Scientist: The target is the bacterial putative mRNA interferase YoeB: MRVYTINFHSQALEDIKKLKKSDKNSFKKLEKLLEELQAHPYSGTGKPEQLKYENKGEWSRRISQKHRLIYTVNDQEISVWVLAAQGHYGDK

The starting design is an 86-residue minibinder: SEERERIFKAILENYKKQAEKLGPELGDFFVEQGEVFYEMKLKGKTEEELDKKLDEVAEEAERKIGDPDQAFELARKARIAAPLNQ

Folding the sequences together gives this model.
Amino acid sequence: MRVYTINFHSQALEDIKKLKKSDKNSFKKLEKLLEELQAHPYSGTGKPEQLKYENKGEWSRRISQKHRLIYTVNDQEISVWVLAAQGHYGDK
Amino acid sequence: SEERERIFKAILENYKKQAEKLGPELGDFFVEQGEVFYEMKLKGKTEEELDKKLDEVAEEAERKIGDPDQAFELARKARIAAPLNQ
């Protein structure tokens, strides 16, 4: 049985803090996505999608229409690195 | 239920090792808070209650670590380590 640990890049922590303050429903969805990643990082809710513009296969899950969770999976370390919980539009 | 607790304990142990790198007492602190979140979820506490507890854990962690980003990360890991019920 594989159980992945979640690690957070500093940008992701900033994104998550902002989301917690500004969008309660998206924050709730983010919580559920993180729980799923610990058990099954390649499948689940939020339409998991591998981003083809990355060398090492960054993944995206939809938090909401406005926000996506960007992460990578390291199967050797059995860990997930959350890179961003970034706005899709209007955040920048 | 027994399998869920086993998964929770495995996650908790991995995060405990990470917390100990921040300070020797932080491993036990992390485990204690992770178990509190697990119990709160089993009792059906609301998202507002869990969020309030998250803030409390983050504040206490910051006093121990002195870095608000690492404190928030530790508190967040404690919250997500406990799986939701089925």

Where do they meet?

Colleague: All structures and outcomes here are computational predictions, not experimental measurements. The binder's fourth helix lies across a hydrophobic patch formed by target Ile6, Phe8, Leu13, Ile16, Phe27 and Leu34. Target Lys17, Lys20, Glu31 and Glu35 provide a charged rim, while the binder's first helix runs beside the target's N-terminal strand.

Scientist: What does E48Q/I80Y do?

Colleague: It ranks far below the start. Binder Glu48 originally forms a salt bridge with target Lys24, and Ile80 rests against target Ile6, Leu34 and Gln38. Tyrosine may be too bulky there, but the variant has no reliable pose to show this.

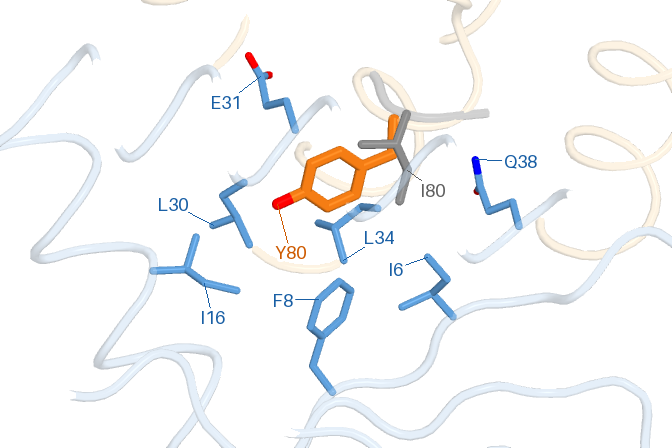
I80Y is shown with the old side chain gray, the new one orange, and target residues, including Ile6, Leu34 and Gln38, blue. Each close-up shows one of several predicted models, with close polar atoms joined by dashes; a bond that most other predictions lack is treated as absent in the text.

Scientist: And E73M/K77I, in the fourth helix?

Colleague: The calculation disfavors it. Both original residues touch target Phe8, and binder Glu73 hydrogen-bonds to its backbone. Methionine would be a poor replacement for that bond, though the new contacts are uncertain.

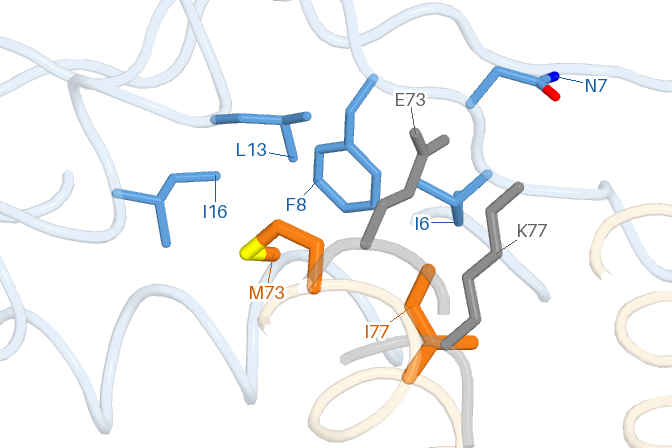
E73M/K77I is shown beside target Ile6, Phe8 and Leu13.

Scientist: How does D51Y/K77Q/P83A fare?

Colleague: It ranks much lower and cannot be placed with confidence. Beforehand, binder Lys77 lies against target Phe8, Asp51 only grazes target Lys20 and Phe27, and Pro83 has no lasting partner. These modest contacts do not explain so large a drop.

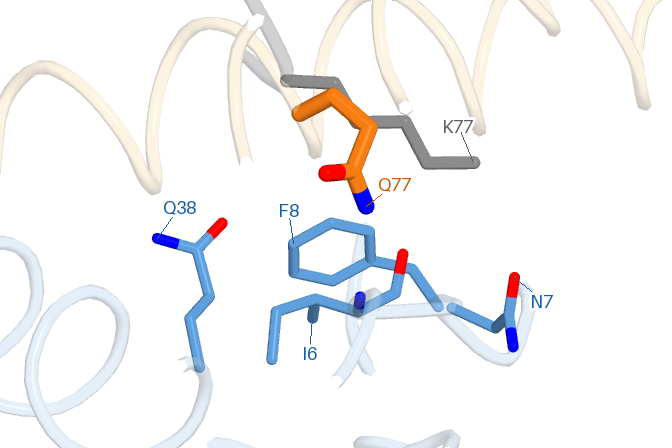
K77Q is overlaid on the earlier pose near target Ile6, Asn7 and Phe8.

Scientist: What about D51K/D69L/F72M?

Colleague: The modelled interface deteriorates. The step removes binder Asp69's charge pairing with target Lys17 and replaces the Phe72 ring that covers target Ile16, Lys17 and Lys20. Binder Lys51 might also repel target Lys20, but the new geometry is unresolved.

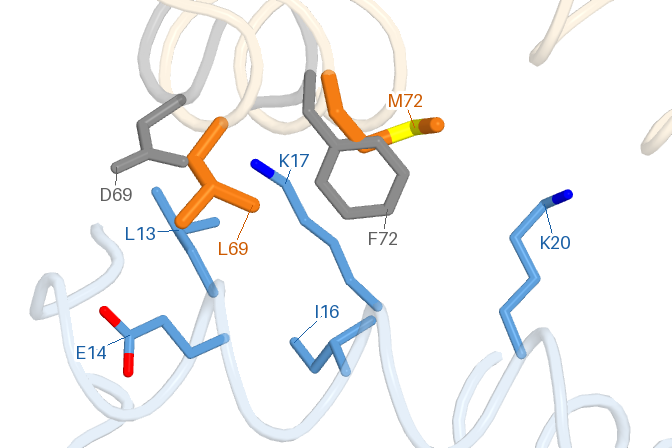
D69L/F72M is overlaid on the earlier pose near target Ile16, Lys17 and Lys20.

Scientist: What happens with Y15F/A81M?

Colleague: It is strongly disfavored. Binder Tyr15 leans on target Thr5 and hydrogen-bonds to target Gln38 and the Ile6 backbone. Phenylalanine lacks the necessary hydroxyl, while methionine adds bulk where binder Ala81 just brushes Gln38. Without a dependable pose, either could be responsible.

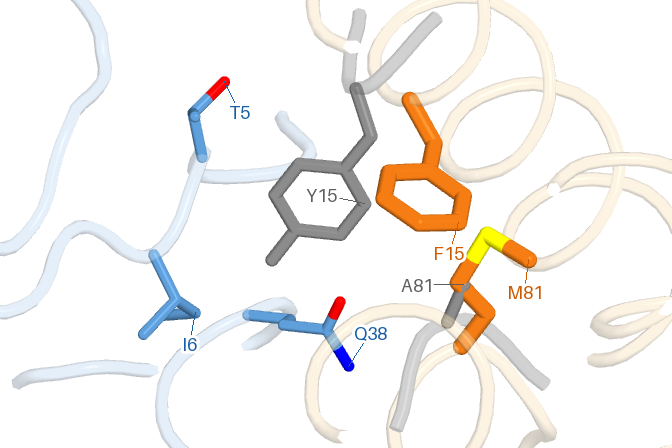
Y15F/A81M is shown with target Thr5, Ile6 and Gln38.

Scientist: And L54M/K77R?

Colleague: That ranks lower. Binder Leu54 contacts target Lys20, and binder Lys77 contacts target Phe8. Both substitutions keep their chemical character, so shape may matter, but the variant's placement is too uncertain to say.

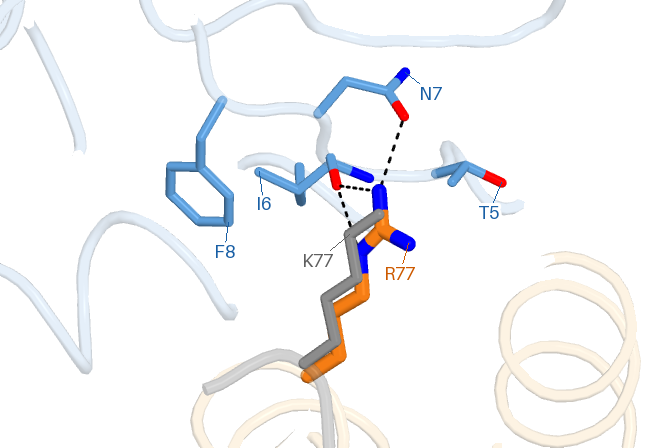
K77R appears beside target Thr5, Ile6, Asn7 and Phe8.

Scientist: What comes of I7L/E47H?

Colleague: It ranks higher and becomes the running best. In the first helix, Leu7 keeps isoleucine's contact with target Met1 and also reaches Val3. In the third, His47 rests on target Lys28 as glutamate did, and binder Asp51 now settles against target Phe27. The added packing plausibly helps, though neither substitution is tested alone.

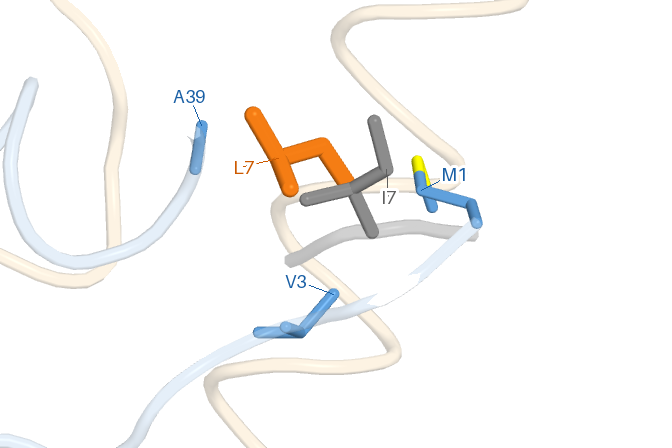
I7L is shown with target Met1, Val3 and Ala39.

Scientist: From that design, what does N14M/R79D do?

Colleague: The modelled interface deteriorates sharply, leaving no trustworthy pose. Binder Asn14 had touched target Thr5, and binder Arg79 had formed a salt bridge with target Glu31. Aspartate would face that glutamate with a like charge, a likely penalty.

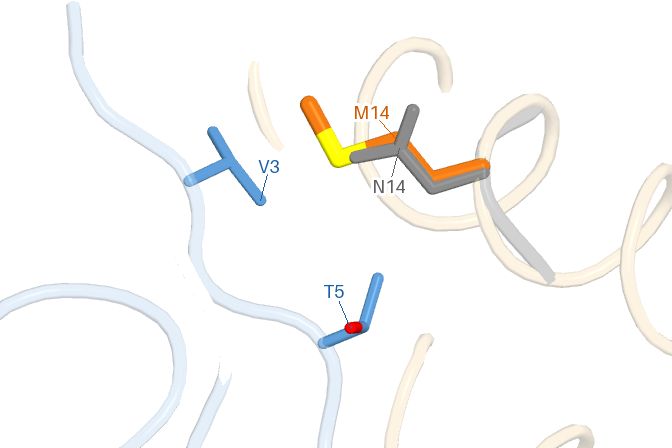
N14M is overlaid on the earlier pose beside target Val3 and Thr5.

Scientist: And D69T/R79L?

Colleague: It ranks below the running best. Binder Leu79 still touches target Glu31 but cannot pair with its charge, and Thr69 gives up the salt bridge to target Lys17, only skimming Leu13. Binder Tyr15 also loses its contacts. These losses seem to outweigh gains by binder Leu7 on target Ala39 and binder Asn14 on target Thr5.

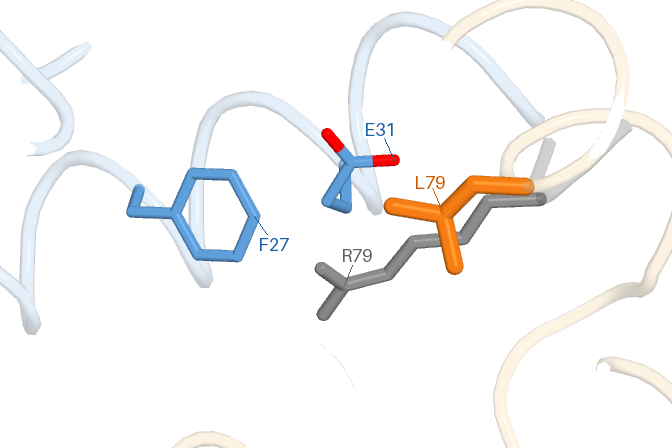
R79L is shown beside target Phe27 and Glu31.

Scientist: How about L7V/I80M?

Colleague: The calculation strongly disfavors it. The shorter binder Val7 keeps target Met1 but loses Val3. Binder Met80 still reaches target Ile6 and Leu34, while binder Leu54 comes away from target Phe27. Flexible methionine may fit less snugly than branched isoleucine, though the contacts only partly explain the size of the drop.

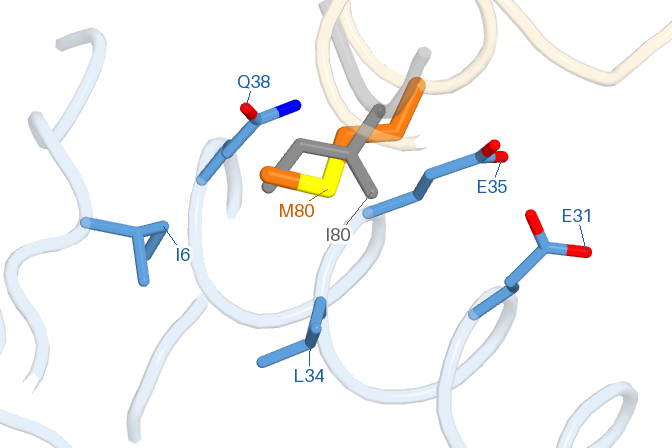
I80M is shown among target Ile6, Leu34 and Gln38.

Scientist: What does Q18F/H47R/F72A give?

Colleague: A far lower rank, with no clear pose. Binder Gln18 can no longer hydrogen-bond to target Asn7, Arg47 would bring positive charge near target Lys28, and Ala72 lacks the ring that covered target Ile16 and Lys17. Any of these could contribute.

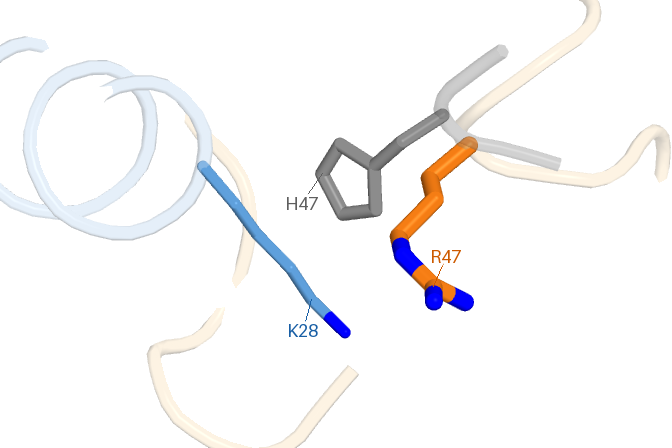
H47R is overlaid on the earlier pose next to target Lys28.

Scientist: And R76M/K77Q?

Colleague: The modelled interface improves greatly, making this the running best. Binder residue 76 trades a salt bridge with target Glu31 for methionine packing against target Phe8 and Phe27. Binder residue 77 trades contact with Phe8 for a glutamine hydrogen bond to the target Ile6 backbone. A nonpolar chain on the aromatic patch and an amide at the strand edge seem well matched, though their contributions cannot be separated. Meanwhile, binder Tyr15 loses its contacts as Asn14 engages target Val3 and Thr5.

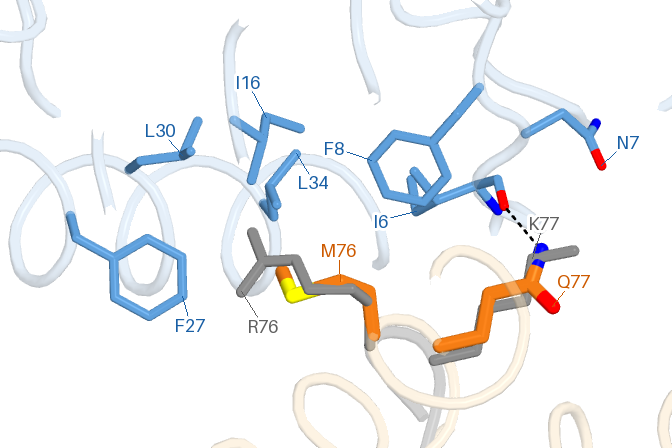
R76M/K77Q is shown with target Ile6, Phe8 and Phe27.

Scientist: With those carried forward, what about I11A/F72N?

Colleague: It ranks lower. Binder Ile11 had nestled against target Val3 and Gln38, which alanine hardly reaches. Binder Phe72 had covered target Leu13, Ile16 and Lys17, whereas asparagine merely grazes Leu13. Binder Asp69 also loses its bridge to Lys17. Both substitutions remove nonpolar surface, which probably accounts for the decline.

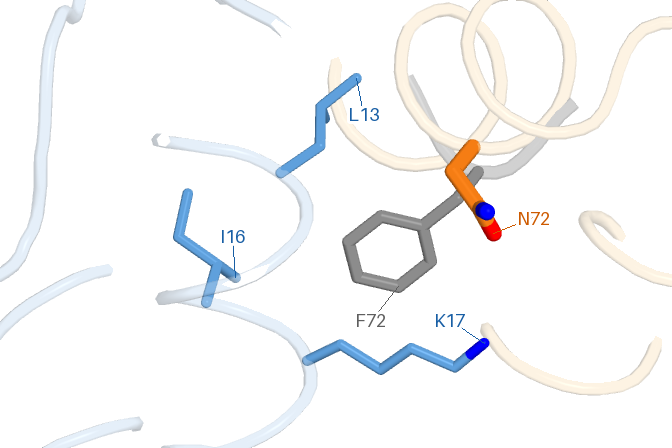
F72N is shown beside target Leu13, Ile16 and Lys17.

Scientist: What happens with K41E/A82M?

Colleague: This step is disfavored. Lys41, in the binder's second helix, bridges to target Glu31 and Glu35; glutamate makes no stable contact, presumably because those acids repel it. In the binder's loop, Met82 finds no partner where alanine had brushed Glu35.

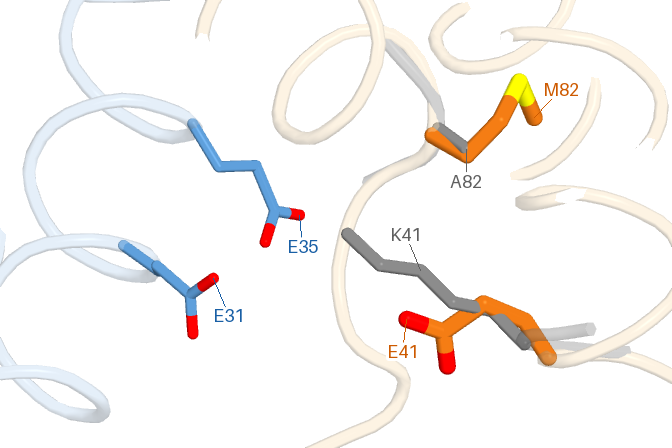
K41E/A82M is shown with target Glu31 and Glu35.

Scientist: And R79L/A81G/P83A?

Colleague: The calculation favors it, and it becomes the running best. Binder Leu79 gives up the salt bridge to target Glu31 but lies against both Glu31 and Phe27. Binder Gly81 and Ala83 keep their predecessors' contacts, faint with target Gln38 and closer with Glu35, respectively. Binder Asp51 and Phe72 now engage target Lys20, and Met76 reaches target Ile16. R79L was also part of a lower-ranking step, so context seems to matter: here binder Asp69 remains, and leucine may extend the nonpolar surface beside Met76.

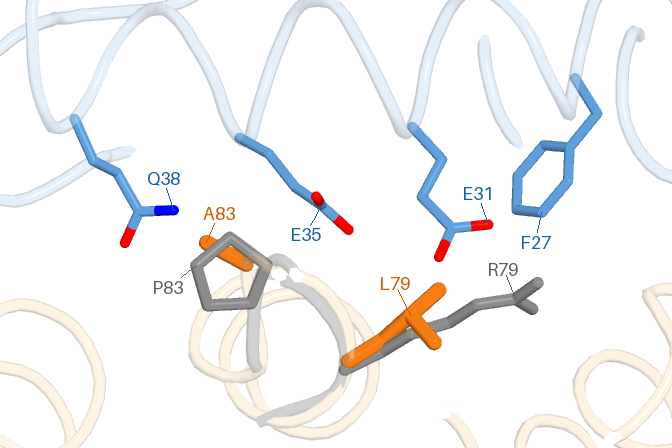
R79L/P83A is shown with target Phe27, Glu31 and Glu35.

Scientist: What does P68E/I80F/Q86L do to that design?

Colleague: It ranks lower. Binder Glu68 gains a salt bridge with target Lys17, but Phe80 leaves target Ile6 for Glu31, and Leu86 loses glutamine's contacts with target Glu35 and Glu36. The binder shifts, perhaps to accommodate the ring, and its Lys41 bridges break, although its first helix picks up new contacts.

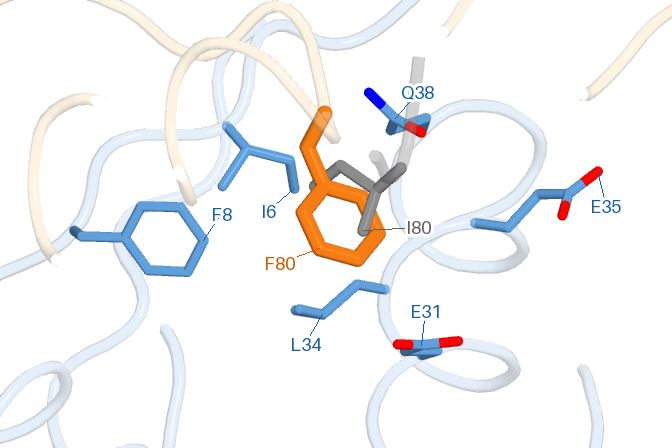
I80F is shown among target Ile6, Glu31 and Leu34.

Scientist: How about L7A/G81Q/A83K?

Colleague: The modelled interface deteriorates badly. Binder Ala7 loses leucine's hold on target Met1 and Ala39, Gln81 still scarcely meets target Gln38, and packing thins at binder Ile11, Phe72 and Met76. A new salt bridge from binder Lys83 to target Glu31 apparently cannot compensate.

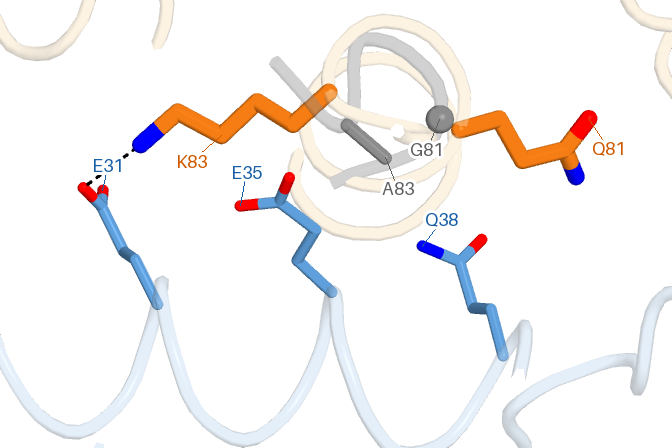
G81Q/A83K is shown with target Glu31, Glu35 and Gln38.

Scientist: And M76F/Q77K/L79R?

Colleague: It ranks about level, so the running best stays. Binder Phe76 keeps methionine's partners and adds target Leu34, while Lys77 keeps the hydrogen bond to target Ile6 and touches Phe8. Binder Arg79 regains target Glu31's salt bridge but leaves Phe27, and binder Asp51 loses its bridge to target Lys20. Gains and losses may cancel.

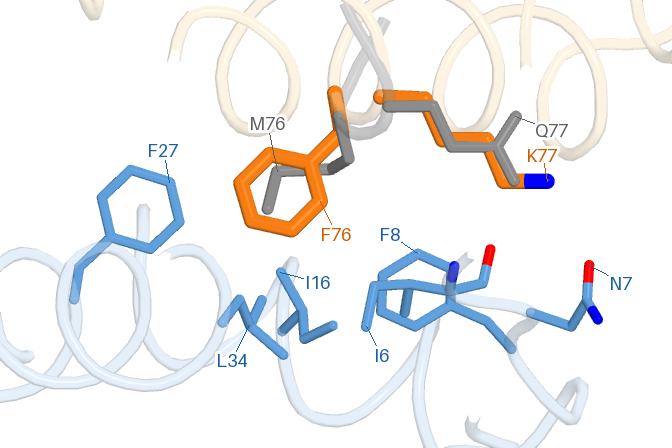
M76F/Q77K is shown with target Ile6, Phe8, Phe27 and Leu34.

Scientist: What about I80K/A82H?

Colleague: It is heavily disfavored. Binder Lys80 loses isoleucine's packing against target Ile6 and Leu34, probably because a charge suits that nonpolar spot poorly. Binder His82 lacks even alanine's faint contact with target Glu35. The salt bridges from binder Lys41 also disappear, as does Glu73's hydrogen bond to target Phe8.

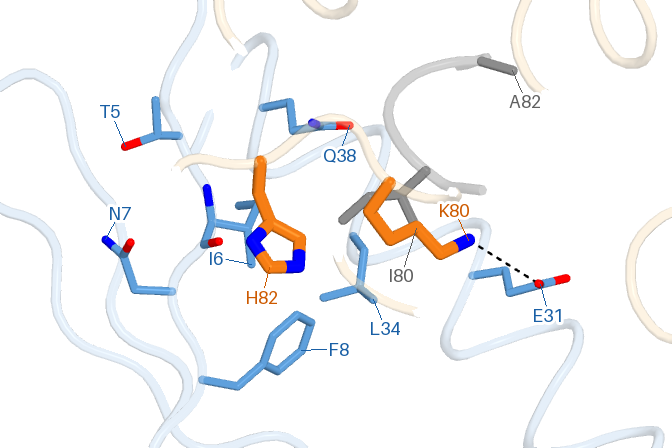
I80K/A82H is shown near target Ile6, Leu34 and Gln38.

Scientist: Which design comes out best overall?

Colleague: The one carrying I7L/E47H/R76M/K77Q/R79L/A81G/P83A, which ranks far above the start and has a confidently predicted interface: SEERERLFKAILENYKKQAEKLGPELGDFFVEQGEVFYEMKLKGKTHEELDKKLDEVAEEAERKIGDPDQAFELAMQALIGAALNQ

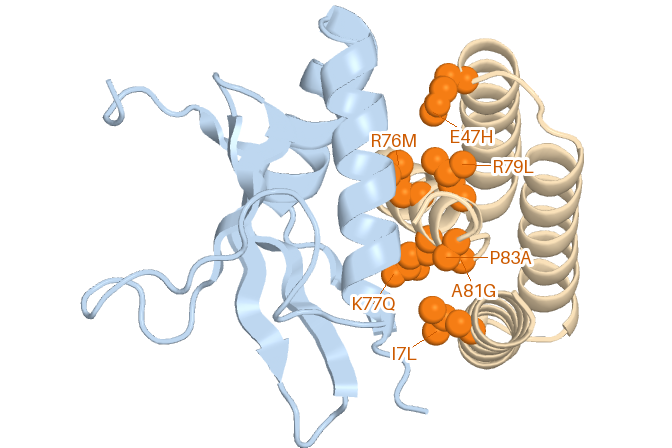
The final complex is shown with the target pale blue, the binder pale orange and side chains that differ from the start as orange spheres.

Scientist: So what does this target want from a binder?

Colleague: The predictions favor a fourth helix with a broad nonpolar face. Binder Phe72 covers target Leu13 and Ile16, Met76 meets target Phe8, Ile16 and Phe27, and Ile80 fits against target Ile6 and Leu34. Phenylalanine also appears acceptable at binder position 76, and 79 can hold leucine or arginine, depending on its neighbours. In the first helix, Leu7 and Ile11 supply further packing.

Around that core, the calculation favors polar groups with matching partners. Binder Glu73 and Gln77 hydrogen-bond to the target strand's backbone, a role lysine can also play at 77. Binder Asp51, Asp55 and Asp69 face target Lys20 and Lys17, while binder Lys41 faces target Glu31 and Glu35.

The predictions disfavor variants that shrink binder positions 7, 11 or 72, put an acid at 41 or 79, or replace Ile80 with an aromatic residue, methionine or lysine. Because the substitutions come in groups, each preference is an inference, but together they suggest preserving close nonpolar packing before adding salt bridges.